# Nanobody replacements at a strand face of Fusobacterium acetolactate synthase

A lysine projecting from a β-strand marked the site examined on acetolactate synthase from Fusobacterium. Set beside a tyrosine and a patch of valines, it offered a binder both a positive charge and a long aliphatic stem to lean against. All structures and outcomes described here were predicted by computation, and none was measured at the bench.

The target, possibly a single domain of the protein, had this sequence: MNRKFNLAIVSKNNKVFLQRVMTLFYKRDYLIHNMSVDFSNQSGYAKILLTLEGNDEIFDQVQRQVYKIVDVVNVEQI

The starting design was a nanobody (VHH) of 114 residues: QVQLVESGGGLVQVGGSLRLSCVVSGSSFSKSLVGWYRQAPGKRREMVADILPKGGTHYAGSVKGRFTISRDNAKKTSYLQMNNVKPEDTGVYYCRLLNFNDYWGQGTQVTVSS

Numbering was sequential along each chain and followed no antibody scheme. In the starting model, the lysine, target Lys12, formed a salt bridge with binder Asp50, while target Tyr45 and Val73 each met side chains from different binding loops (CDRs). A script chose the replacements. Each candidate was built from, and compared with, the best design up to that point, called the working design.

## 1. L33F

With L33F in CDR1, computed binding went down sharply. Binder Leu33 had nestled among target Lys12, Tyr45 and Val73, whereas the phenylalanine candidate could not be placed reliably on the target. A larger, rigid ring probably did not fit between these side chains, and the replacement was dropped.

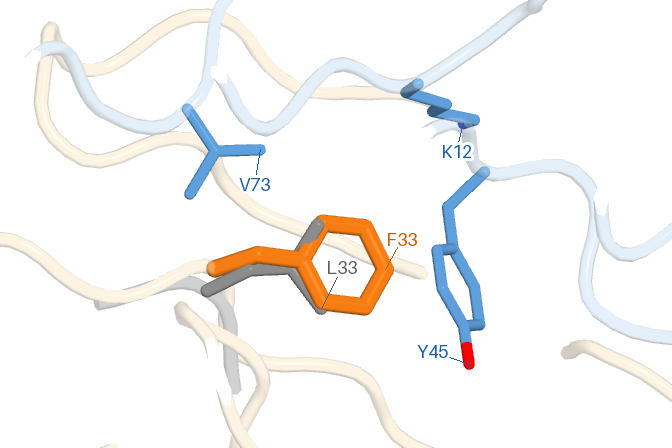
L33F is shown with the old side chain in gray, the new one in orange, and target Lys12, Tyr45 and Val73 in blue. The close-ups each come from a single predicted structure, whose polar contacts are dashed; only those that persist from model to model count as bonds in the text.

## 2. N99K and F100V

The CDR3 pair N99K and F100V ranked far lower than the working design and was not kept. Binder Asn99 had hydrogen-bonded to target Asn74, and binder Phe100 had covered target Ala8 and Val10 while its backbone bonded to target Lys47. No dependable complex emerged for the candidate. Valine may have been too short to cover the patch, or the new positive charge may have been unwelcome near Lys47, but the effects could not be separated.

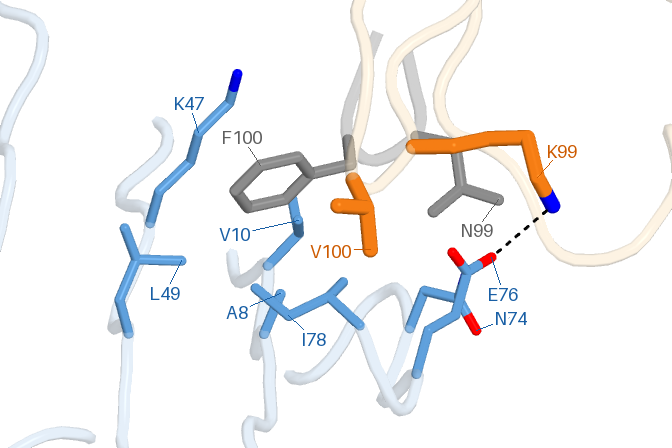
N99K and F100V are shown with target Ala8, Val10, Lys47 and Asn74.

## 3. L52V

L52V in CDR2 was predicted to be deleterious. Binder Leu52 had rested against target Val73, but valine met target Lys12 instead. Binder His58 also came against Lys12, and binder Phe100 reached target Ile9. These gains apparently did not compensate, suggesting that leucine's longer reach across the hydrophobic surface was useful. Leucine was retained.

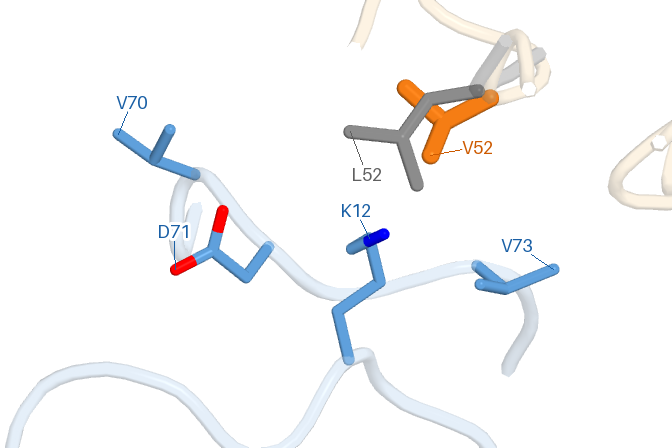
L52V is shown beside target Lys12, Val70, Asp71 and Val73.

## 4. K54R and N99L

Combining K54R in CDR2 with N99L in CDR3 made the nanobody much less likely to bind, by the model. Binder Lys54 had lain against target Tyr67 and hydrogen-bonded to the backbone of Tyr67 and Ile69, where a target helix gave way to a loop. Arginine presents its donors in a different geometry, and leucine cannot reproduce the side-chain bond from binder Asn99 to target Asn74. Either might have contributed, but the candidate's placement was too uncertain to tell, and both were discarded.

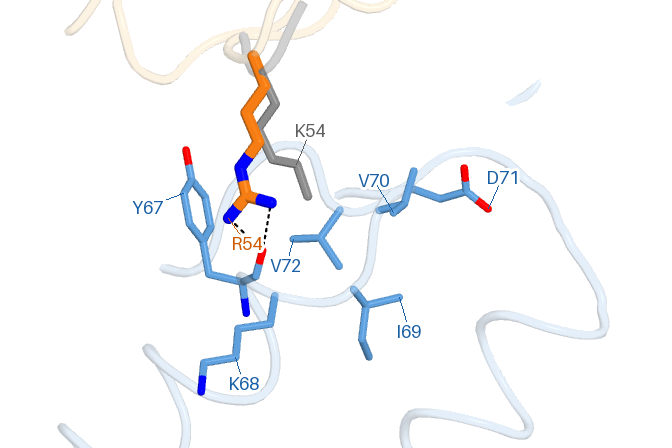
K54R is shown against the target stretch from Tyr67 to Val72.

## 5. N99S

N99S was predicted to be neutral, and the working design stayed unchanged. The shorter serine in CDR3 gave up the hydrogen bond and packing with target Asn74, and only grazed target Val10 and Lys47. The link to Asn74 therefore seemed dispensable, at least when a small polar residue took asparagine's place. Its loss alone was unlikely to explain the earlier paired results.

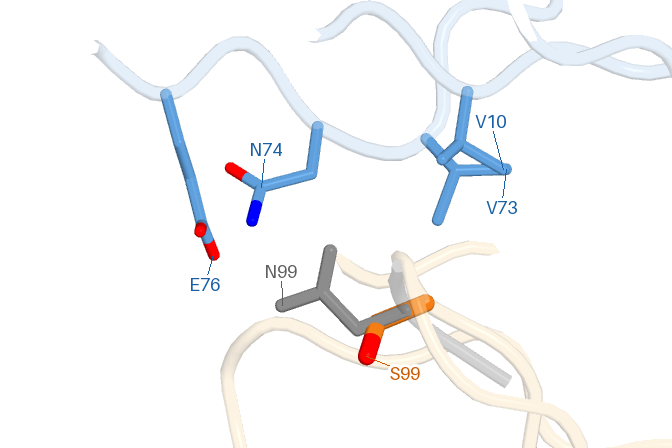
N99S is shown near target Val10, Val73, Asn74 and Glu76.

## 6. D50V and L52F

The candidate carrying D50V and L52F, both in CDR2, greatly underperformed in silico and was rejected. Binder Asp50 had paired with target Lys12 and hydrogen-bonded to target Tyr45, and valine could do neither. Leaving the lysine without a countercharge was a plausible reason why no credible binding mode appeared. Crowding by the new phenylalanine near target Val73 could also have played a part.

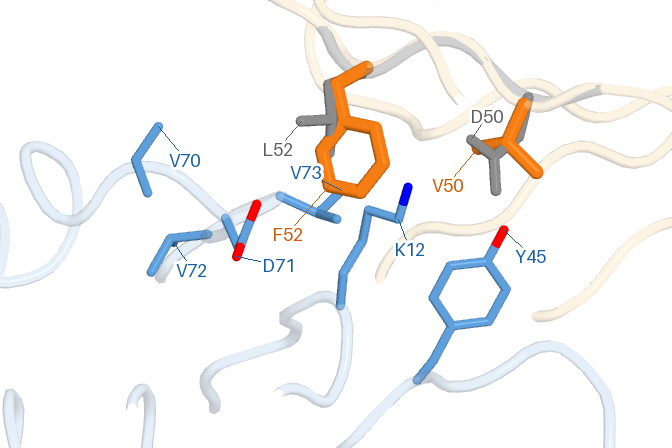
D50V and L52F are laid onto the earlier design's pose, with target Lys12, Tyr45 and Val73.

## 7. K54F

Computed binding went down with K54F, so lysine remained in CDR2. Phenylalanine made no lasting contact with the target, forfeiting the bonds to the backbone of target Tyr67 and Ile69. The bond between binder Asn99 and target Asn74 also disappeared. Carbonyls exposed at the end of a helix commonly attract positively charged donors, which probably explained why an aromatic ring served less well, even with a tyrosine nearby.

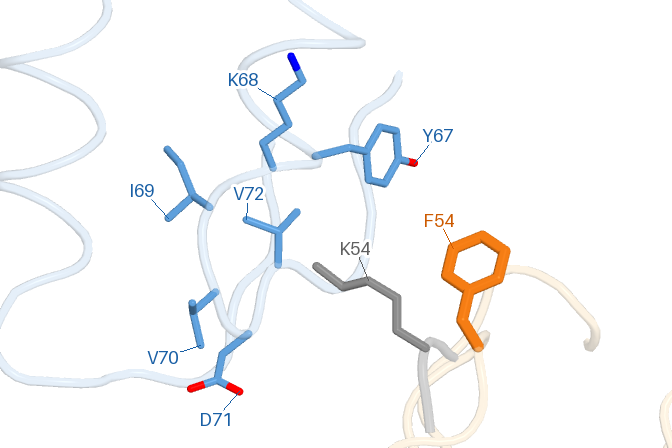
K54F is shown with target Tyr67, Lys68 and Ile69.

## 8. L52I and F100G

Together, L52I in CDR2 and F100G in CDR3 were predicted to be strongly deleterious, and neither was adopted. The model found no trustworthy arrangement of the chains. Glycine removed the ring that had covered target Ala8 and Val10, and probably loosened the loop as well. Isoleucine simultaneously altered the branching next to target Val73, so the loss could not be assigned to glycine alone.

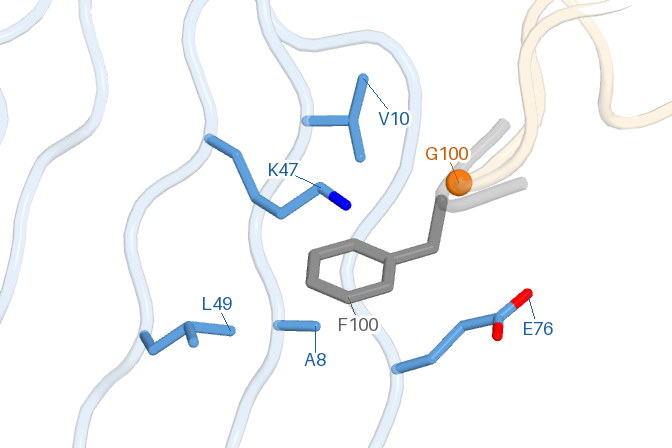
F100G is shown over target Ala8, Val10, Lys47, Leu49 and Glu76.

## 9. L52N and R96H

L52N in CDR2 with R96H in CDR3 ranked far lower and was set aside. Binder Arg96 had hydrogen-bonded to target Ser43 and lain along target Tyr45, a span that histidine may have been too short to cover. Asparagine also put a polar amide where binder Leu52 had met hydrophobic target Val73. Without a well-defined complex, both explanations remained tentative.

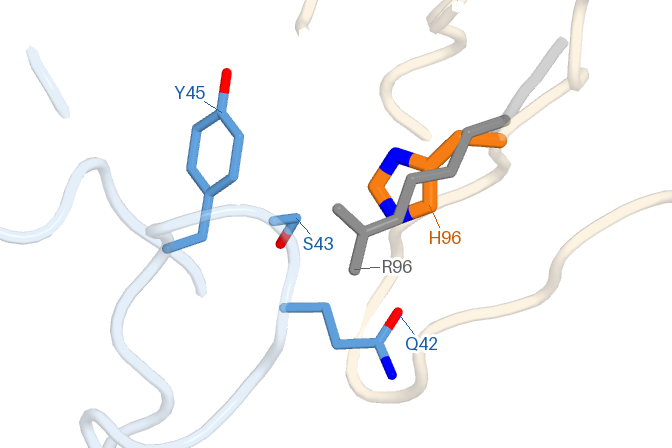
R96H is shown beside target Gln42, Ser43 and Tyr45.

## 10. L52V and N99Q

Pairing L52V with N99Q sent computed binding steeply down, leaving the starting sequence as the working design. The candidate's orientation was unresolved, so the fate of the contacts with target Val73 and Asn74 was unknown. L52V alone had been less costly, which suggested that the longer glutamine added a penalty in this background, although the shorter serine had been tolerated on its own.

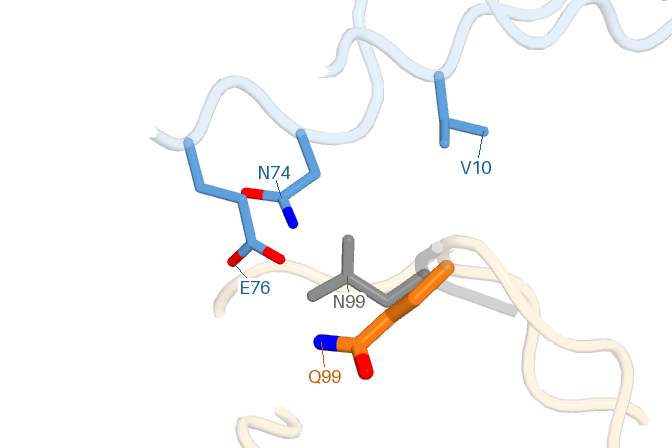
N99Q is shown with target Val10, Asn74 and Glu76.

## 11. G56N

G56N in CDR2 outperformed the working design in silico. Binder Gly56 had made no persistent contact, and asparagine just brushed target Asp71. An amide could offer a hydrogen-bond donor to this acidic loop residue, although so light a touch did not fully explain the gain. This candidate became the working design.

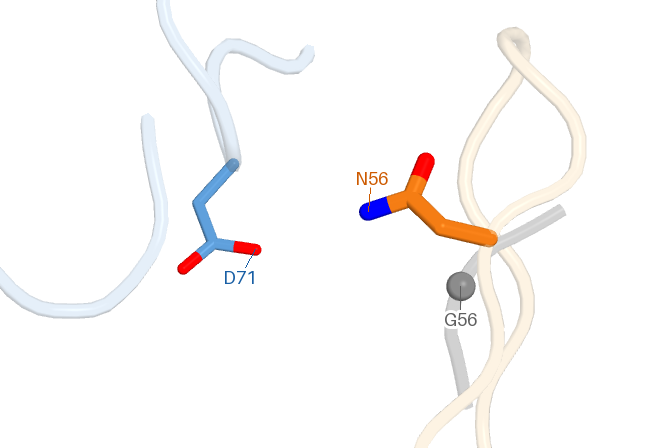
G56N is shown next to target Asp71.

## 12. H58Y

H58Y, made in CDR2 of the design carrying Asn56, ranked lower and was not retained. Like binder His58, tyrosine leaned on target Lys12, and it added a hydrogen bond to target Asp71. Farther away, binder Phe100 left target Glu76 for target Lys47 and Leu49. The contacts gave no clear reason for the decline, and the added hydrogen bond did not translate into a better prediction.

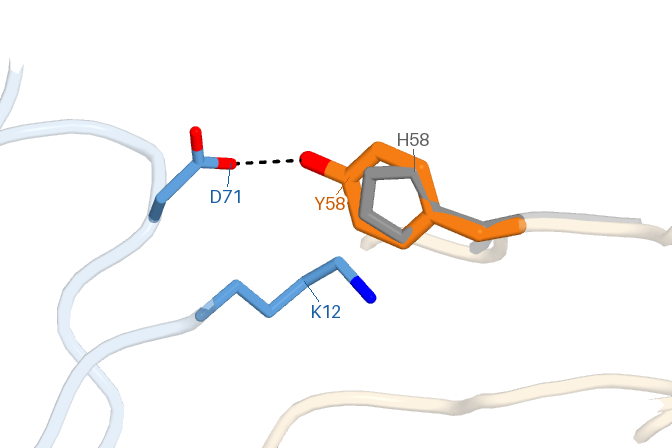
H58Y is shown with target Lys12 and Asp71.

## 13. L33A and L98V

With L33A in CDR1 and L98V in CDR3, computed binding went up, and both joined G56N in the working design. Binder Ala33 still met target Tyr45 and Val73 but no longer reached Lys12, while binder Val98 preserved leucine's contact with Tyr45. Elsewhere, binder Leu52 gained contact with Val73, binder Asn56 hydrogen-bonded to target Asp71, and binder Arg96 bonded to the backbone of target Ser43.

Less bulk around Tyr45 may have let the surrounding loops settle more closely, a reading consistent with the poor result for L33F. Neither replacement was tried alone, so the credit belonged to the pair.

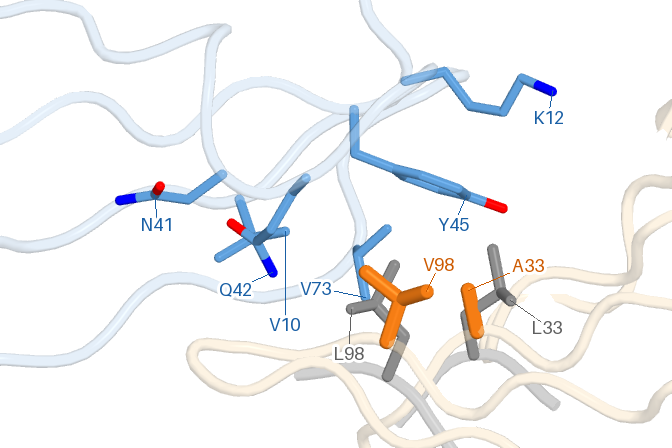
L33A and L98V are shown around target Val10, Lys12, Tyr45 and Val73.

## 14. L52R

By the model, L52R made the new working design far less likely to bind, and it was discarded. Binder Leu52 now lay among target Lys12, Asp71 and Val73, but the arginine candidate settled into no convincing position. Although Asp71 offered an opposite charge, arginine may have been repelled by Lys12 and poorly accommodated against Val73.

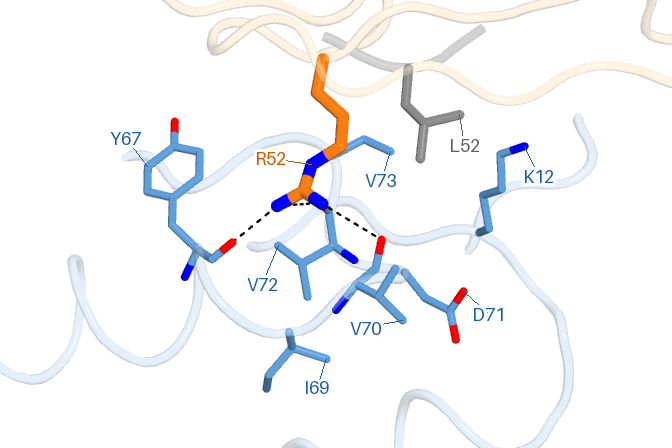
L52R is shown among target Lys12, Asp71 and Val73.

## 15. L52W

L52W underperformed in silico, and leucine stayed. Tryptophan kept leucine's target neighbors and added target Val72. New contacts also linked the backbone of binder Lys31 to target Asn74, and binder Phe100 and Asp102 to target Lys47, the latter by a salt bridge. However, binder Ala33 lost target Val73, and binder Asp50 lost both its packing and its salt bridge with target Lys12. The bulky indole appeared to trade central interactions for less useful peripheral ones.

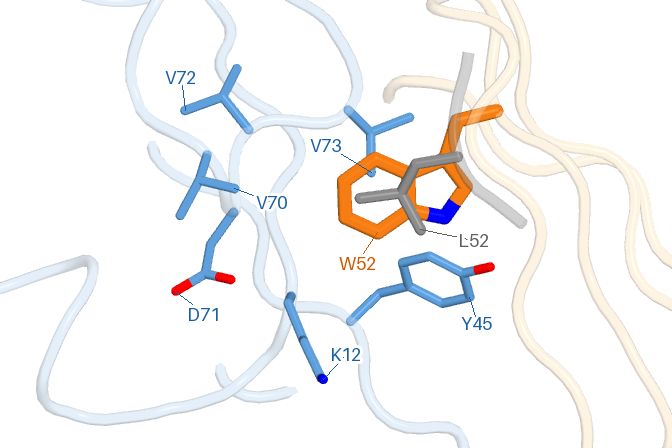
L52W is shown with target Lys12, Tyr45, Asp71, Val72 and Val73.

## 16. L52V and K54R

The CDR2 combination of L52V and K54R was predicted to be deleterious and was not carried forward. Valine retained target Asp71 but fell short of target Lys12 and Val73. Arginine still engaged target Tyr67, but bonded to the backbone of target Lys68 in place of Ile69 and also rested on Lys68. Because L52V alone had ranked lower in an earlier background, reduced packing might have sufficed to explain the result, and arginine's own effect remained uncertain.

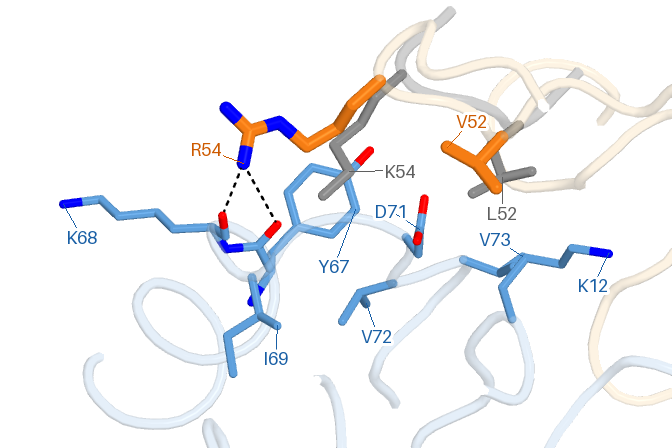
L52V and K54R are shown with target Lys12, Tyr67, Lys68, Ile69, Asp71 and Val73.

## 17. F100Y

F100Y in CDR3 left computed binding essentially unchanged, and phenylalanine was kept. Binder Phe100 had touched target Ala8, Val10, Asn74 and Glu76. Tyrosine stayed on Ala8, exchanged the others for target Leu49 and Ile78, and bonded through its backbone to target Lys47. This part of the strand face seemed broad enough to accept either ring.

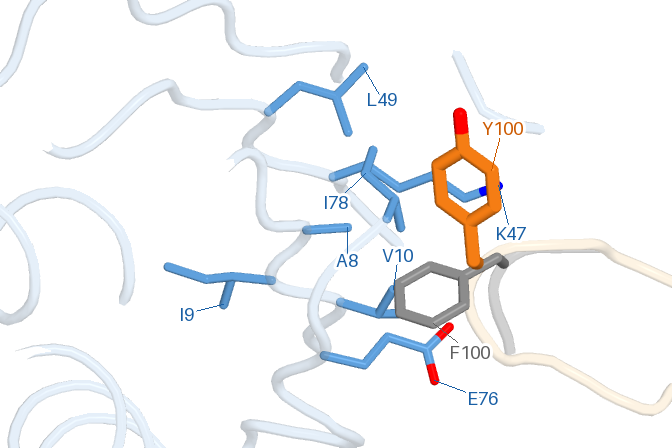
F100Y is shown over target Ala8, Val10, Lys47, Leu49, Glu76 and Ile78.

## The final design and the target's preferences

The best design overall carried L33A, G56N and L98V: QVQLVESGGGLVQVGGSLRLSCVVSGSSFSKSAVGWYRQAPGKRREMVADILPKGNTHYAGSVKGRFTISRDNAKKTSYLQMNNVKPEDTGVYYCRLVNFNDYWGQGTQVTVSS

It ranked far higher than the starting design, although its interface was predicted with only moderate confidence.

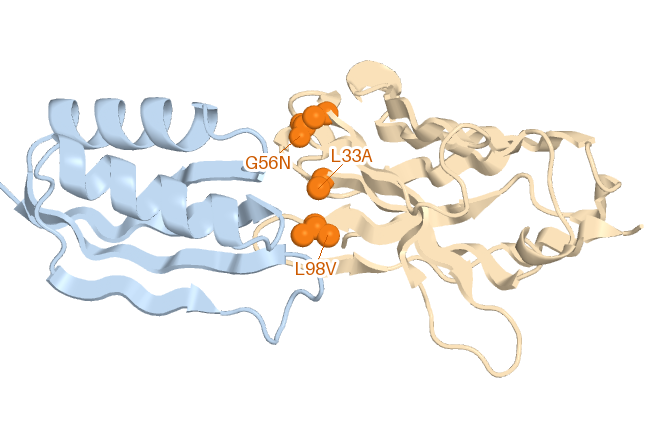
The whole final complex is shown with the target in pale blue, the binder in pale orange, and side chains that differ from the start as orange spheres.

The predictions favored a binder whose CDR2 surrounded target Lys12 and followed the nearby target loop. On the binder, this meant an acid at position 50 to pair with Lys12 and bond to target Tyr45, and leucine at 52 to span target Lys12, Asp71 and Val73, with Pro53 alongside. Lysine at binder position 54 suited the backbone at the end of the target helix. Asparagine at 56 bonded to target Asp71 and the backbone of target Val70 in the final model, where binder His58 also engaged Lys12 and Asp71.

Around target Tyr45, the model preferred small hydrophobic residues at binder positions 33 and 98, taken together, beside the long side chain of binder Arg96. Either phenylalanine or tyrosine at binder position 100 suited the patch around target Ala8, and position 99 accepted asparagine or serine. At the edge, binder Lys31 formed a salt bridge with target Glu76, though its importance was not tested.

The predictions disfavored phenylalanine at binder positions 33 and 54, tyrosine at 58, and a shorter, bulkier or positively charged residue at 52. Candidates that lost binder Asp50, Arg96 or the ring at 100, or enlarged residue 99, also ranked far lower, but each carried a second replacement, so those cautions were less certain.